Researcher: This site on a bacterial DUF433 domain-containing protein mixes leucines and tyrosines with charged side chains, so a binder has to cover greasy surface while accommodating the polar groups around it.

The target sequence is MRTETATHIWLDDRGVAWIDETNVKVTEVVLDKLAHGSSPEEIHFQYPHLSLSQIYAALAYYHDHQVDLDAQIERGARDYQSLKSQAGETPLQKRLRAMGKLP

The starting minibinder is GKKLSKEEIIQIAKLLVADFEQFGFPGESYRYEYKRFLKAVEKGDPAAKKIFKRLLKAFFLAEGFSPEEADKNAEEIVEQWQ

A model of the two together, with the target as the first chain:
């Protein structure tokens, strides 16, 4: 007989994976790692309300469910870009363009 | 080039967060980073520059810059901080 231990990760009714009661999604930890190349220790330093156990659990869950979570991440990125492409110049874009940082 | 005051840096960080929120930037880590950034600025903690650079880099990556160009552009802005 095998007994399950706590995994820190749960799914809501929409299939979104969450980390305990932190209000942090698994995909948010993954996105930080992808964007910055962060180690789990660096993620913990940046987000001290997440334990190392929670961060490792999120990364393990990601690798076990990578196809689905990659699709969720890509969908979020597409939605973000679509909204930005429909918008006019934002105050941030105006400021950065004046500084020579955007075309 | 012109140097940026602490107040101008904070304003740029506010604009970054507003832009991320307006368009639903994937991932919500920028909110935690912004709070930590403000605390670091108040304390004069050198971590403030690292956090600011991370926020800028995320923006430039989302604008379609290569990782190398995004890093360079973010670093150049951080270097303008007095």
């Amino acid at each position: 007989m095998r007994t399950e231990t706590a995994t820190h990760i749960w799914l809501d009714d929409r299939g979104v994976a969450w980390i305990d009661e932190t209000n942090v999604k698994v995909t948010e930890v993954v996105l930080d790692k992808l964007a910055h190349g962060s180690s789990p220790e660096e993620i913990h330093f940046q987000y001290p309300h997440l334990s190392l156990s929670q961060i490792y659990a999120a990364l393990a869950y990601y690798h076990d469910h990578q196809v689905d979570l990659d699709a969720q991440i890509e969908r979020g990125a597409r939605d973000y870009q679509s909204l930005k492409s429909q918008a006019g110049e934002t105050p941030l874009q105006k400021r950065l363009r004046a500084m020579g940082k955007l075309p | 080039g012109k140097k940026l005051s602490k107040e101008e840096i904070i304003q740029i960080a506010k604009l970054l967060v507003a832009d991320f929120e307006q368009f639903g930037f994937p991932g919500e880590s920028y909110r935690y980073e912004y709070k930590r950034f403000l605390k670091a600025v108040e304390k004069g903690d050198p971590a403030a520059k690292k956090i600011f650079k991370r926020l800028l880099k995320a923006f430039f990556l989302a604008e379609g810059f290569s990782p190398e160009e995004a890093d360079k552009n973010a670093e150049e802005i951080v270097e303008q901080w007095q």

What kind of evidence do we have?

Modeller: All the structures and outcomes here are computed predictions, and none is an experimental measurement. Each mutant of the binder is compared with the working design, the best one up to that point.

Researcher: What does leucine in place of Phe65 do? That loop residue rests against the target's Leu102.

Modeller: Predicted binding is about the same, so Phe65 stays. Leucine only grazes target Lys101 and Leu102, but binder Glu63 picks up Leu102, which may compensate.

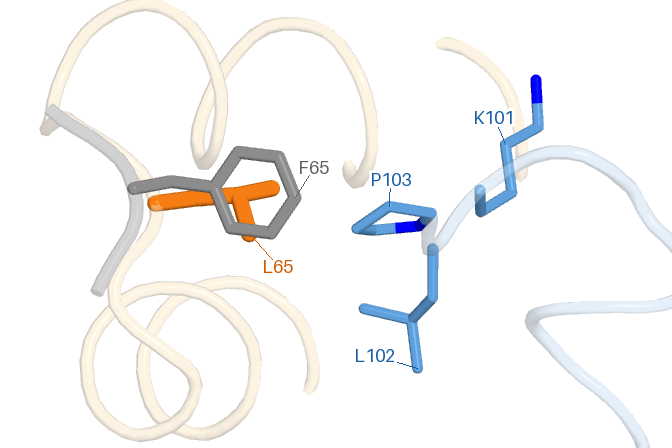
Leucine in place of Phe65 near target Lys101, Leu102 and Pro103, with the old side chain gray, the new one orange and target residues blue. Throughout, dashed lines are the polar contacts of just the one model drawn; the discussion ignores those that don't recur across predictions.

Researcher: Ser29, in helix 2, touches and hydrogen-bonds to target Tyr47. What about leucine in place of Ser29?

Modeller: This is predicted to improve binding, and it becomes the working design. Leucine lies against target Val24, Glu28 and Tyr47, with a backbone hydrogen bond to that glutamate. Covering this partly nonpolar patch probably outweighs serine's lost bond.

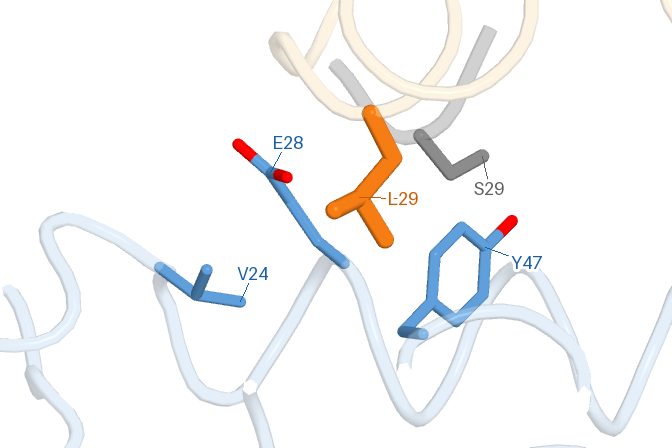
Leucine in place of Ser29, with target Val24, Glu28 and Tyr47.

Researcher: And arginine in place of Phe23? This helix 1 ring contacts target Tyr80, Leu83, Lys84, Ala87 and Thr90.

Modeller: The mutation is predicted to impair binding severely. Of those partners, arginine keeps only Tyr80. The patch likely needs a broad hydrophobic face, and a positive charge near Lys84 may add to the cost.

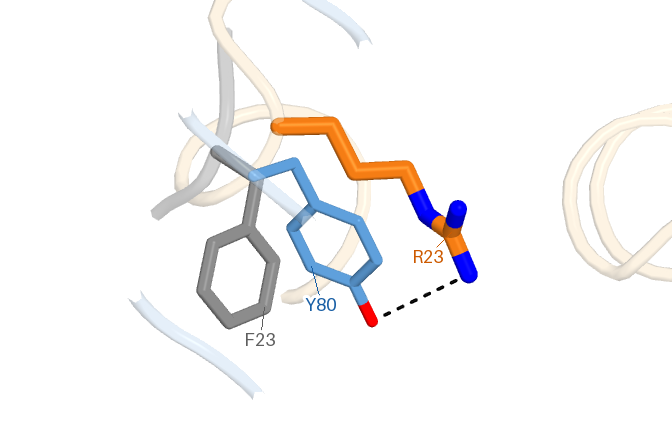
Arginine in place of Phe23 beside target Tyr80, with the old binder overlaid on the new pose.

Researcher: Loop residue Leu4 just brushes target Arg95 and Met99. How does glutamine in place of Leu4 fare?

Modeller: It leaves predicted binding essentially unchanged and is not kept. Glutamine hydrogen-bonds to Arg95 while binder Glu8 loses its salt bridge to that arginine, possibly an even trade.

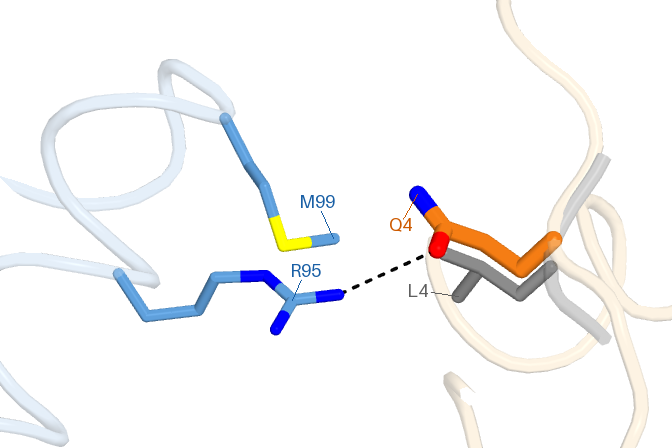
Glutamine in place of Leu4, with target Arg95 and Met99.

Researcher: Take glutamine in place of the binder's Glu28, with methionine in place of Leu29. Both old residues make backbone hydrogen bonds to target Glu28, and the leucine also covers target Val24 and Tyr47.

Modeller: The pair makes little difference to modelled binding, so the working design stands. The backbone bonds persist, and methionine lies against target Glu28 and Tyr47, though not Val24. A flexible nonpolar chain seems an adequate substitute in this pairing.

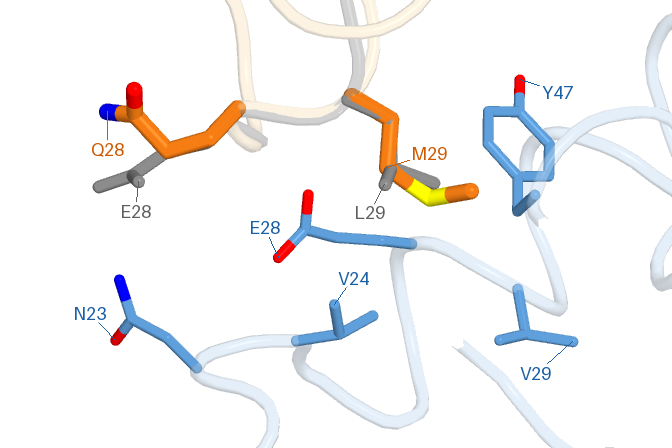
Methionine in place of Leu29 and glutamine in place of binder Glu28, with target Val24, Glu28 and Tyr47.

Researcher: In helix 3, Phe59 meets target Leu92, Leu96 and Leu102. What happens with tyrosine in place of Phe59?

Modeller: Binding is predicted to improve, and tyrosine is carried forward. It keeps Leu92 and Leu96 but loses Leu102. Elsewhere, binder Asp19 settles against target Thr90, and binder Asn73 against target Lys101. Those shifts may help, but the ring's own contacts don't explain the gain.

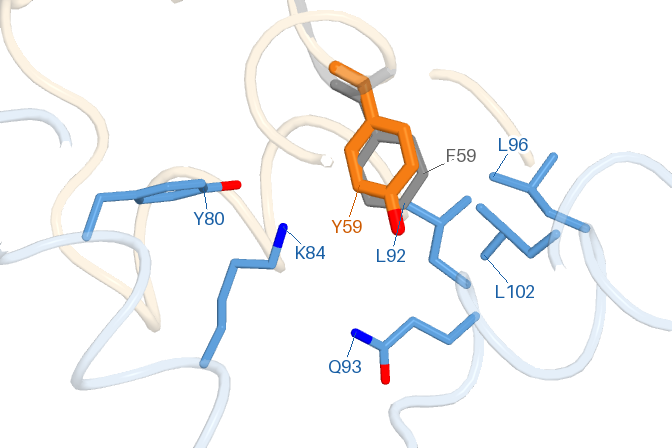
Tyrosine in place of Phe59, with target Leu92, Gln93, Leu96 and Leu102.

Researcher: Asp19, in helix 1, hydrogen-bonds to target Thr90 and touches Leu92. What about glutamate in place of Asp19, plus serine in place of Leu29 on the target's Val24, Glu28 and Tyr47 patch?

Modeller: Together they are predicted to impair binding. Glutamate keeps aspartate's contacts and adds a salt bridge to target Lys84, while serine hydrogen-bonds to target Glu28 and His49. However, leucine's cover is gone, and binder Phe23 loses target Ala87 and Thr90. Lost packing may outweigh the new polar bonds, though neither mutation can be blamed alone.

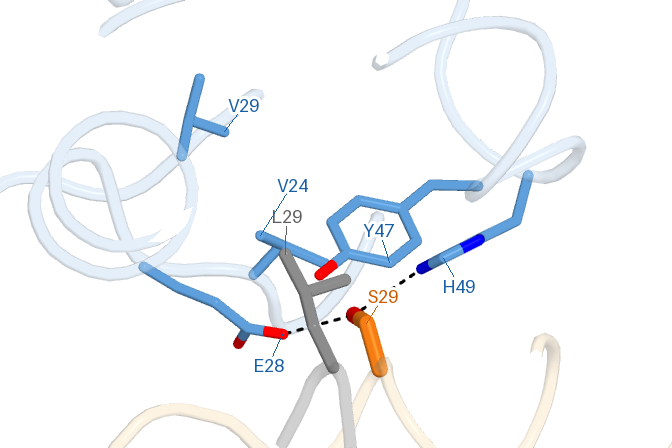
Serine in place of Leu29, with target Val24, Glu28, Tyr47 and His49.

Researcher: What of threonine in place of Asp19 by itself, at that same contact with target Thr90 and Leu92?

Modeller: Predicted binding weakens. Threonine touches Leu92 but makes no hydrogen bond to Thr90, suggesting that its hydroxyl cannot stand in for the carboxylate.

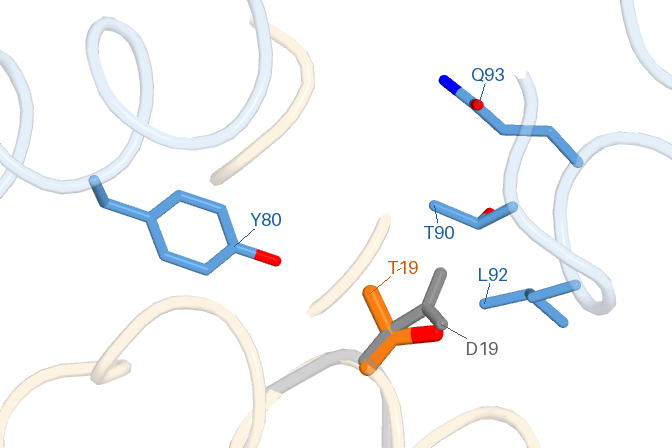
Threonine in place of Asp19, with target Thr90 and Leu92.

Researcher: How about tryptophan in place of Leu29, where leucine covers target Val24, Glu28 and Tyr47?

Modeller: That is predicted to impair binding greatly. Tryptophan leaves the patch for target His36. Binder Arg36 loses a hydrogen bond to target Gln46, and binder Arg54 its salt bridge to target Asp32. The ring is probably too bulky and disturbs its neighbours.

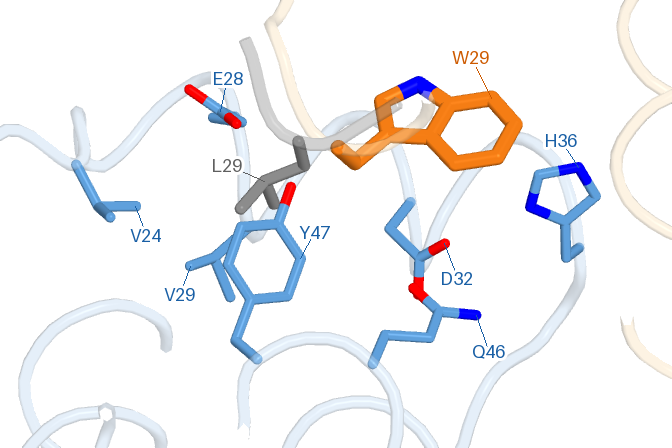
Tryptophan in place of Leu29, with target Asp32, His36, Gln46 and Tyr47.

Researcher: And isoleucine in place of Leu29, on the same patch?

Modeller: The prediction is impaired binding, so leucine stays. Isoleucine retains target Glu28 and Tyr47 and misses Val24. Methionine missed Val24 too without an evident cost, so that loss is an incomplete explanation. Branching next to the backbone may fit poorly here.

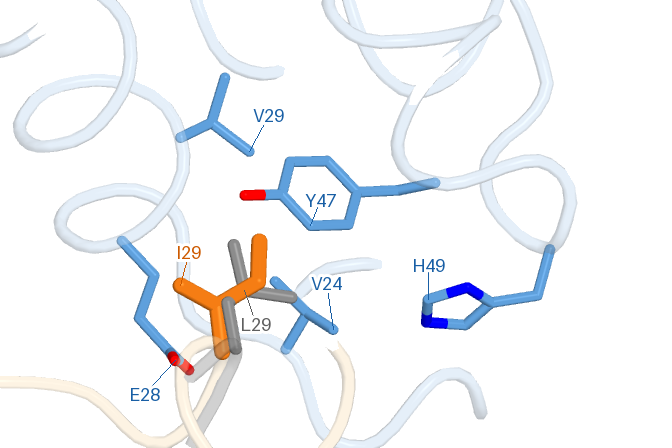
Isoleucine in place of Leu29, with target Val24, Glu28 and Tyr47.

Researcher: Tyr32, in helix 2, leans on target Tyr47 and His49. What follows from asparagine in place of Tyr32?

Modeller: Asparagine is predicted to impair binding. It reaches only His49, probably because a short amide cannot span both target rings.

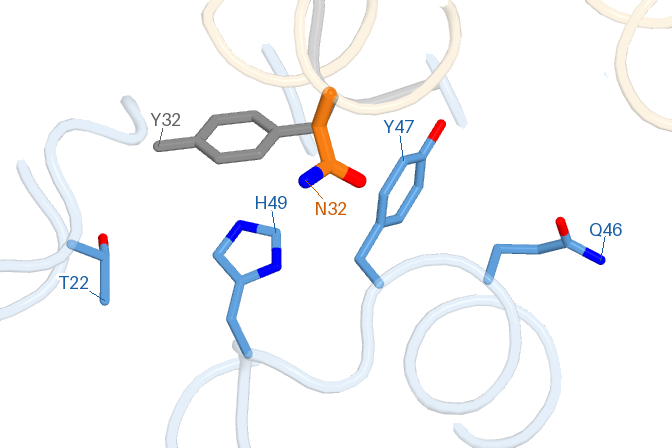
Asparagine in place of Tyr32, with target Tyr47 and His49.

Researcher: Consider proline in place of Asp19 with glutamine in place of Glu63. The aspartate bonds to target Thr90, and the glutamate, in helix 3, forms a salt bridge with target Lys84.

Modeller: Predicted binding falls sharply. Proline touches target Tyr80 and loses Thr90, while glutamine trades the salt bridge for hydrogen bonds to Tyr80 and Lys84. Binder Phe23 also loses some packing. Proline may distort helix 1, but the two effects cannot be separated.

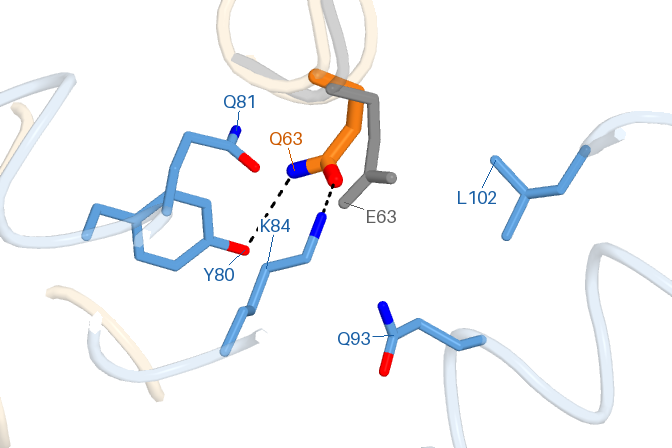
Glutamine in place of Glu63, with target Tyr80, Gln81 and Lys84.

Researcher: What if threonine in place of Asp19, the partner of target Thr90, comes with tyrosine in place of Glu76? That helix 4 glutamate makes a salt bridge to target Lys101.

Modeller: This mutant is predicted to impair binding heavily. Threonine scarcely reaches the target, and tyrosine lies against Lys101 without pairing its charge. Threonine alone cost less, so losing the salt bridge plausibly adds to the damage.

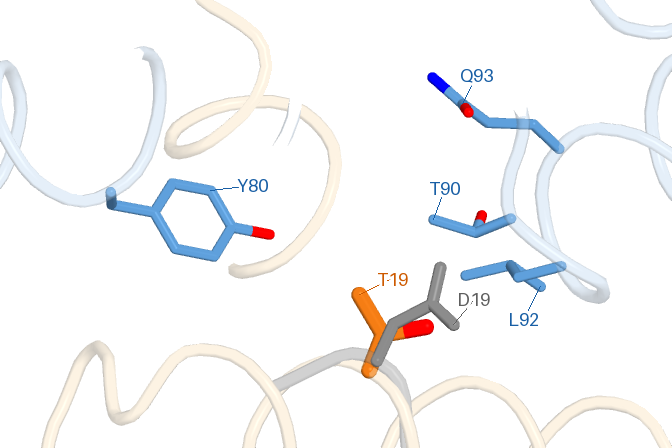
Threonine in place of Asp19 in the double mutant, with target Tyr80, Thr90 and Leu92.

Researcher: In helix 3, Phe60 contacts target Leu96, Lys101 and Leu102, while Ala62 touches target Tyr80 and has a backbone hydrogen bond to Gln81. What about methionine in place of Phe60 and threonine in place of Ala62?

Modeller: The combination is predicted to improve binding, and both enter the working design. Methionine keeps only Leu96, while threonine retains alanine's contacts and adds a backbone hydrogen bond to target Lys84. Binder Glu63 gains a hydrogen bond to target Gln93, and binder Pro26 meets target Leu31. The helix may sit better, although neither mutation can take sole credit.

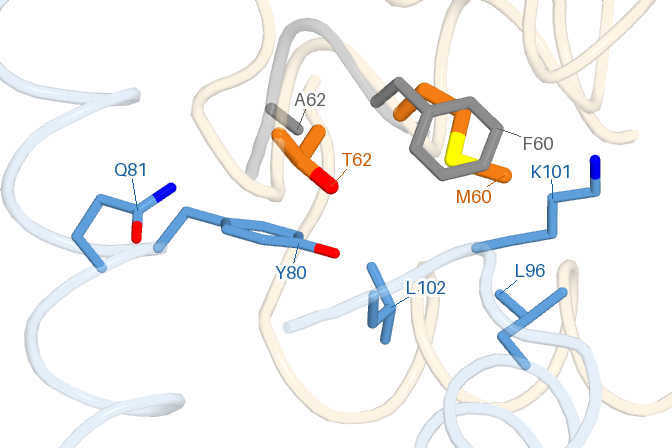
Threonine in place of Ala62 and methionine in place of Phe60, with target Tyr80, Gln81 and Leu96.

Researcher: Glu69, in helix 4, has no lasting contact with the target. What does lysine in place of Glu69 change?

Modeller: Computed binding holds about level, and glutamate stays. Lysine finds no steady partner either, which likely explains why reversing the charge matters little.

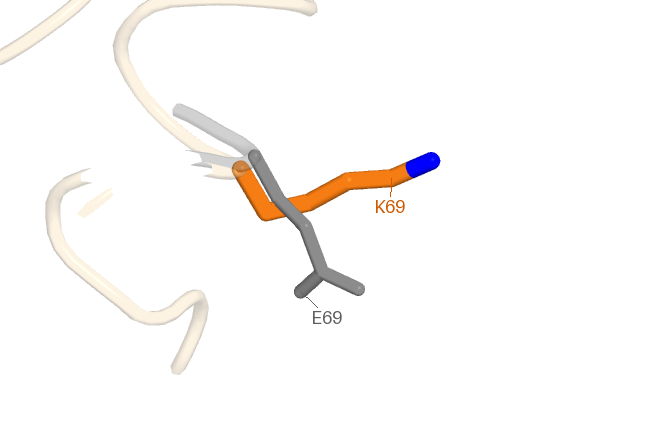
Lysine in place of Glu69, with no target residue near enough to draw.

Researcher: And glutamate in place of Gln11 with isoleucine in place of Leu16, both in helix 1? The glutamine has no regular partner, and the leucine touches target Leu92.

Modeller: No appreciable change in binding is predicted, so neither is adopted. Glutamate only skims target Arg95, and isoleucine preserves the Leu92 contact, apparently leaving this edge much as it was.

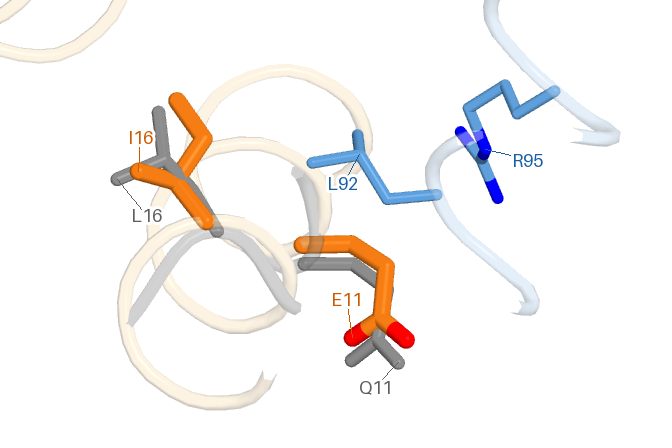
Isoleucine in place of Leu16 and glutamate in place of Gln11, with target Leu92 and Arg95.

Researcher: Which design comes out best overall?

Modeller: The one carrying Leu29, Tyr59, Met60 and Thr62. It is predicted to bind far better than the starting design, and its interface is modelled with confidence.

Its sequence is GKKLSKEEIIQIAKLLVADFEQFGFPGELYRYEYKRFLKAVEKGDPAAKKIFKRLLKAYMLTEGFSPEEADKNAEEIVEQWQ

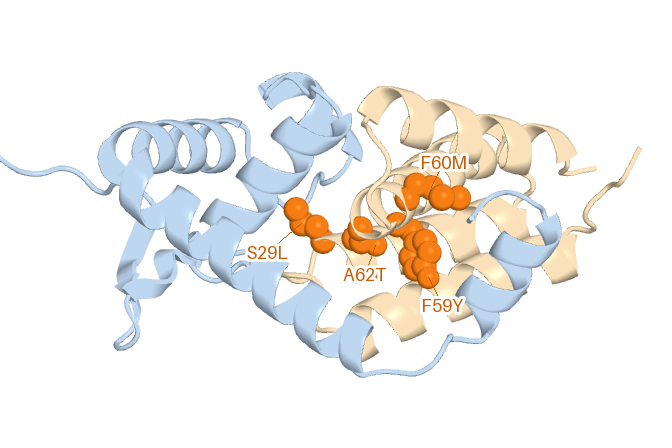
The final complex, with the target pale blue, the binder pale orange and side chains that differ from the start as orange spheres.

Researcher: So what does this target want from a binder?

Modeller: The predictions favor well-fitted nonpolar cover: phenylalanine at binder position 23 over the target's Tyr80 to Thr90 stretch, leucine at 29 against target Tyr47, and an aromatic ring at 32 spanning target Tyr47 and His49. In helix 3 they favor tyrosine at 59 against target Leu92 and Leu96, with Met60 and Thr62 as a pair.

They also favor aspartate at 19, hydrogen-bonded to target Thr90. The salt bridges from binder Glu63 and Glu76 to target Lys84 and Lys101 look worth keeping, though that evidence comes from double mutants. They argue against arginine at 23, asparagine at 32, threonine and probably proline at 19, and serine, isoleucine or tryptophan at 29. Extra polar bonds seem a poor bargain here when they cost the packing at 23 and 29.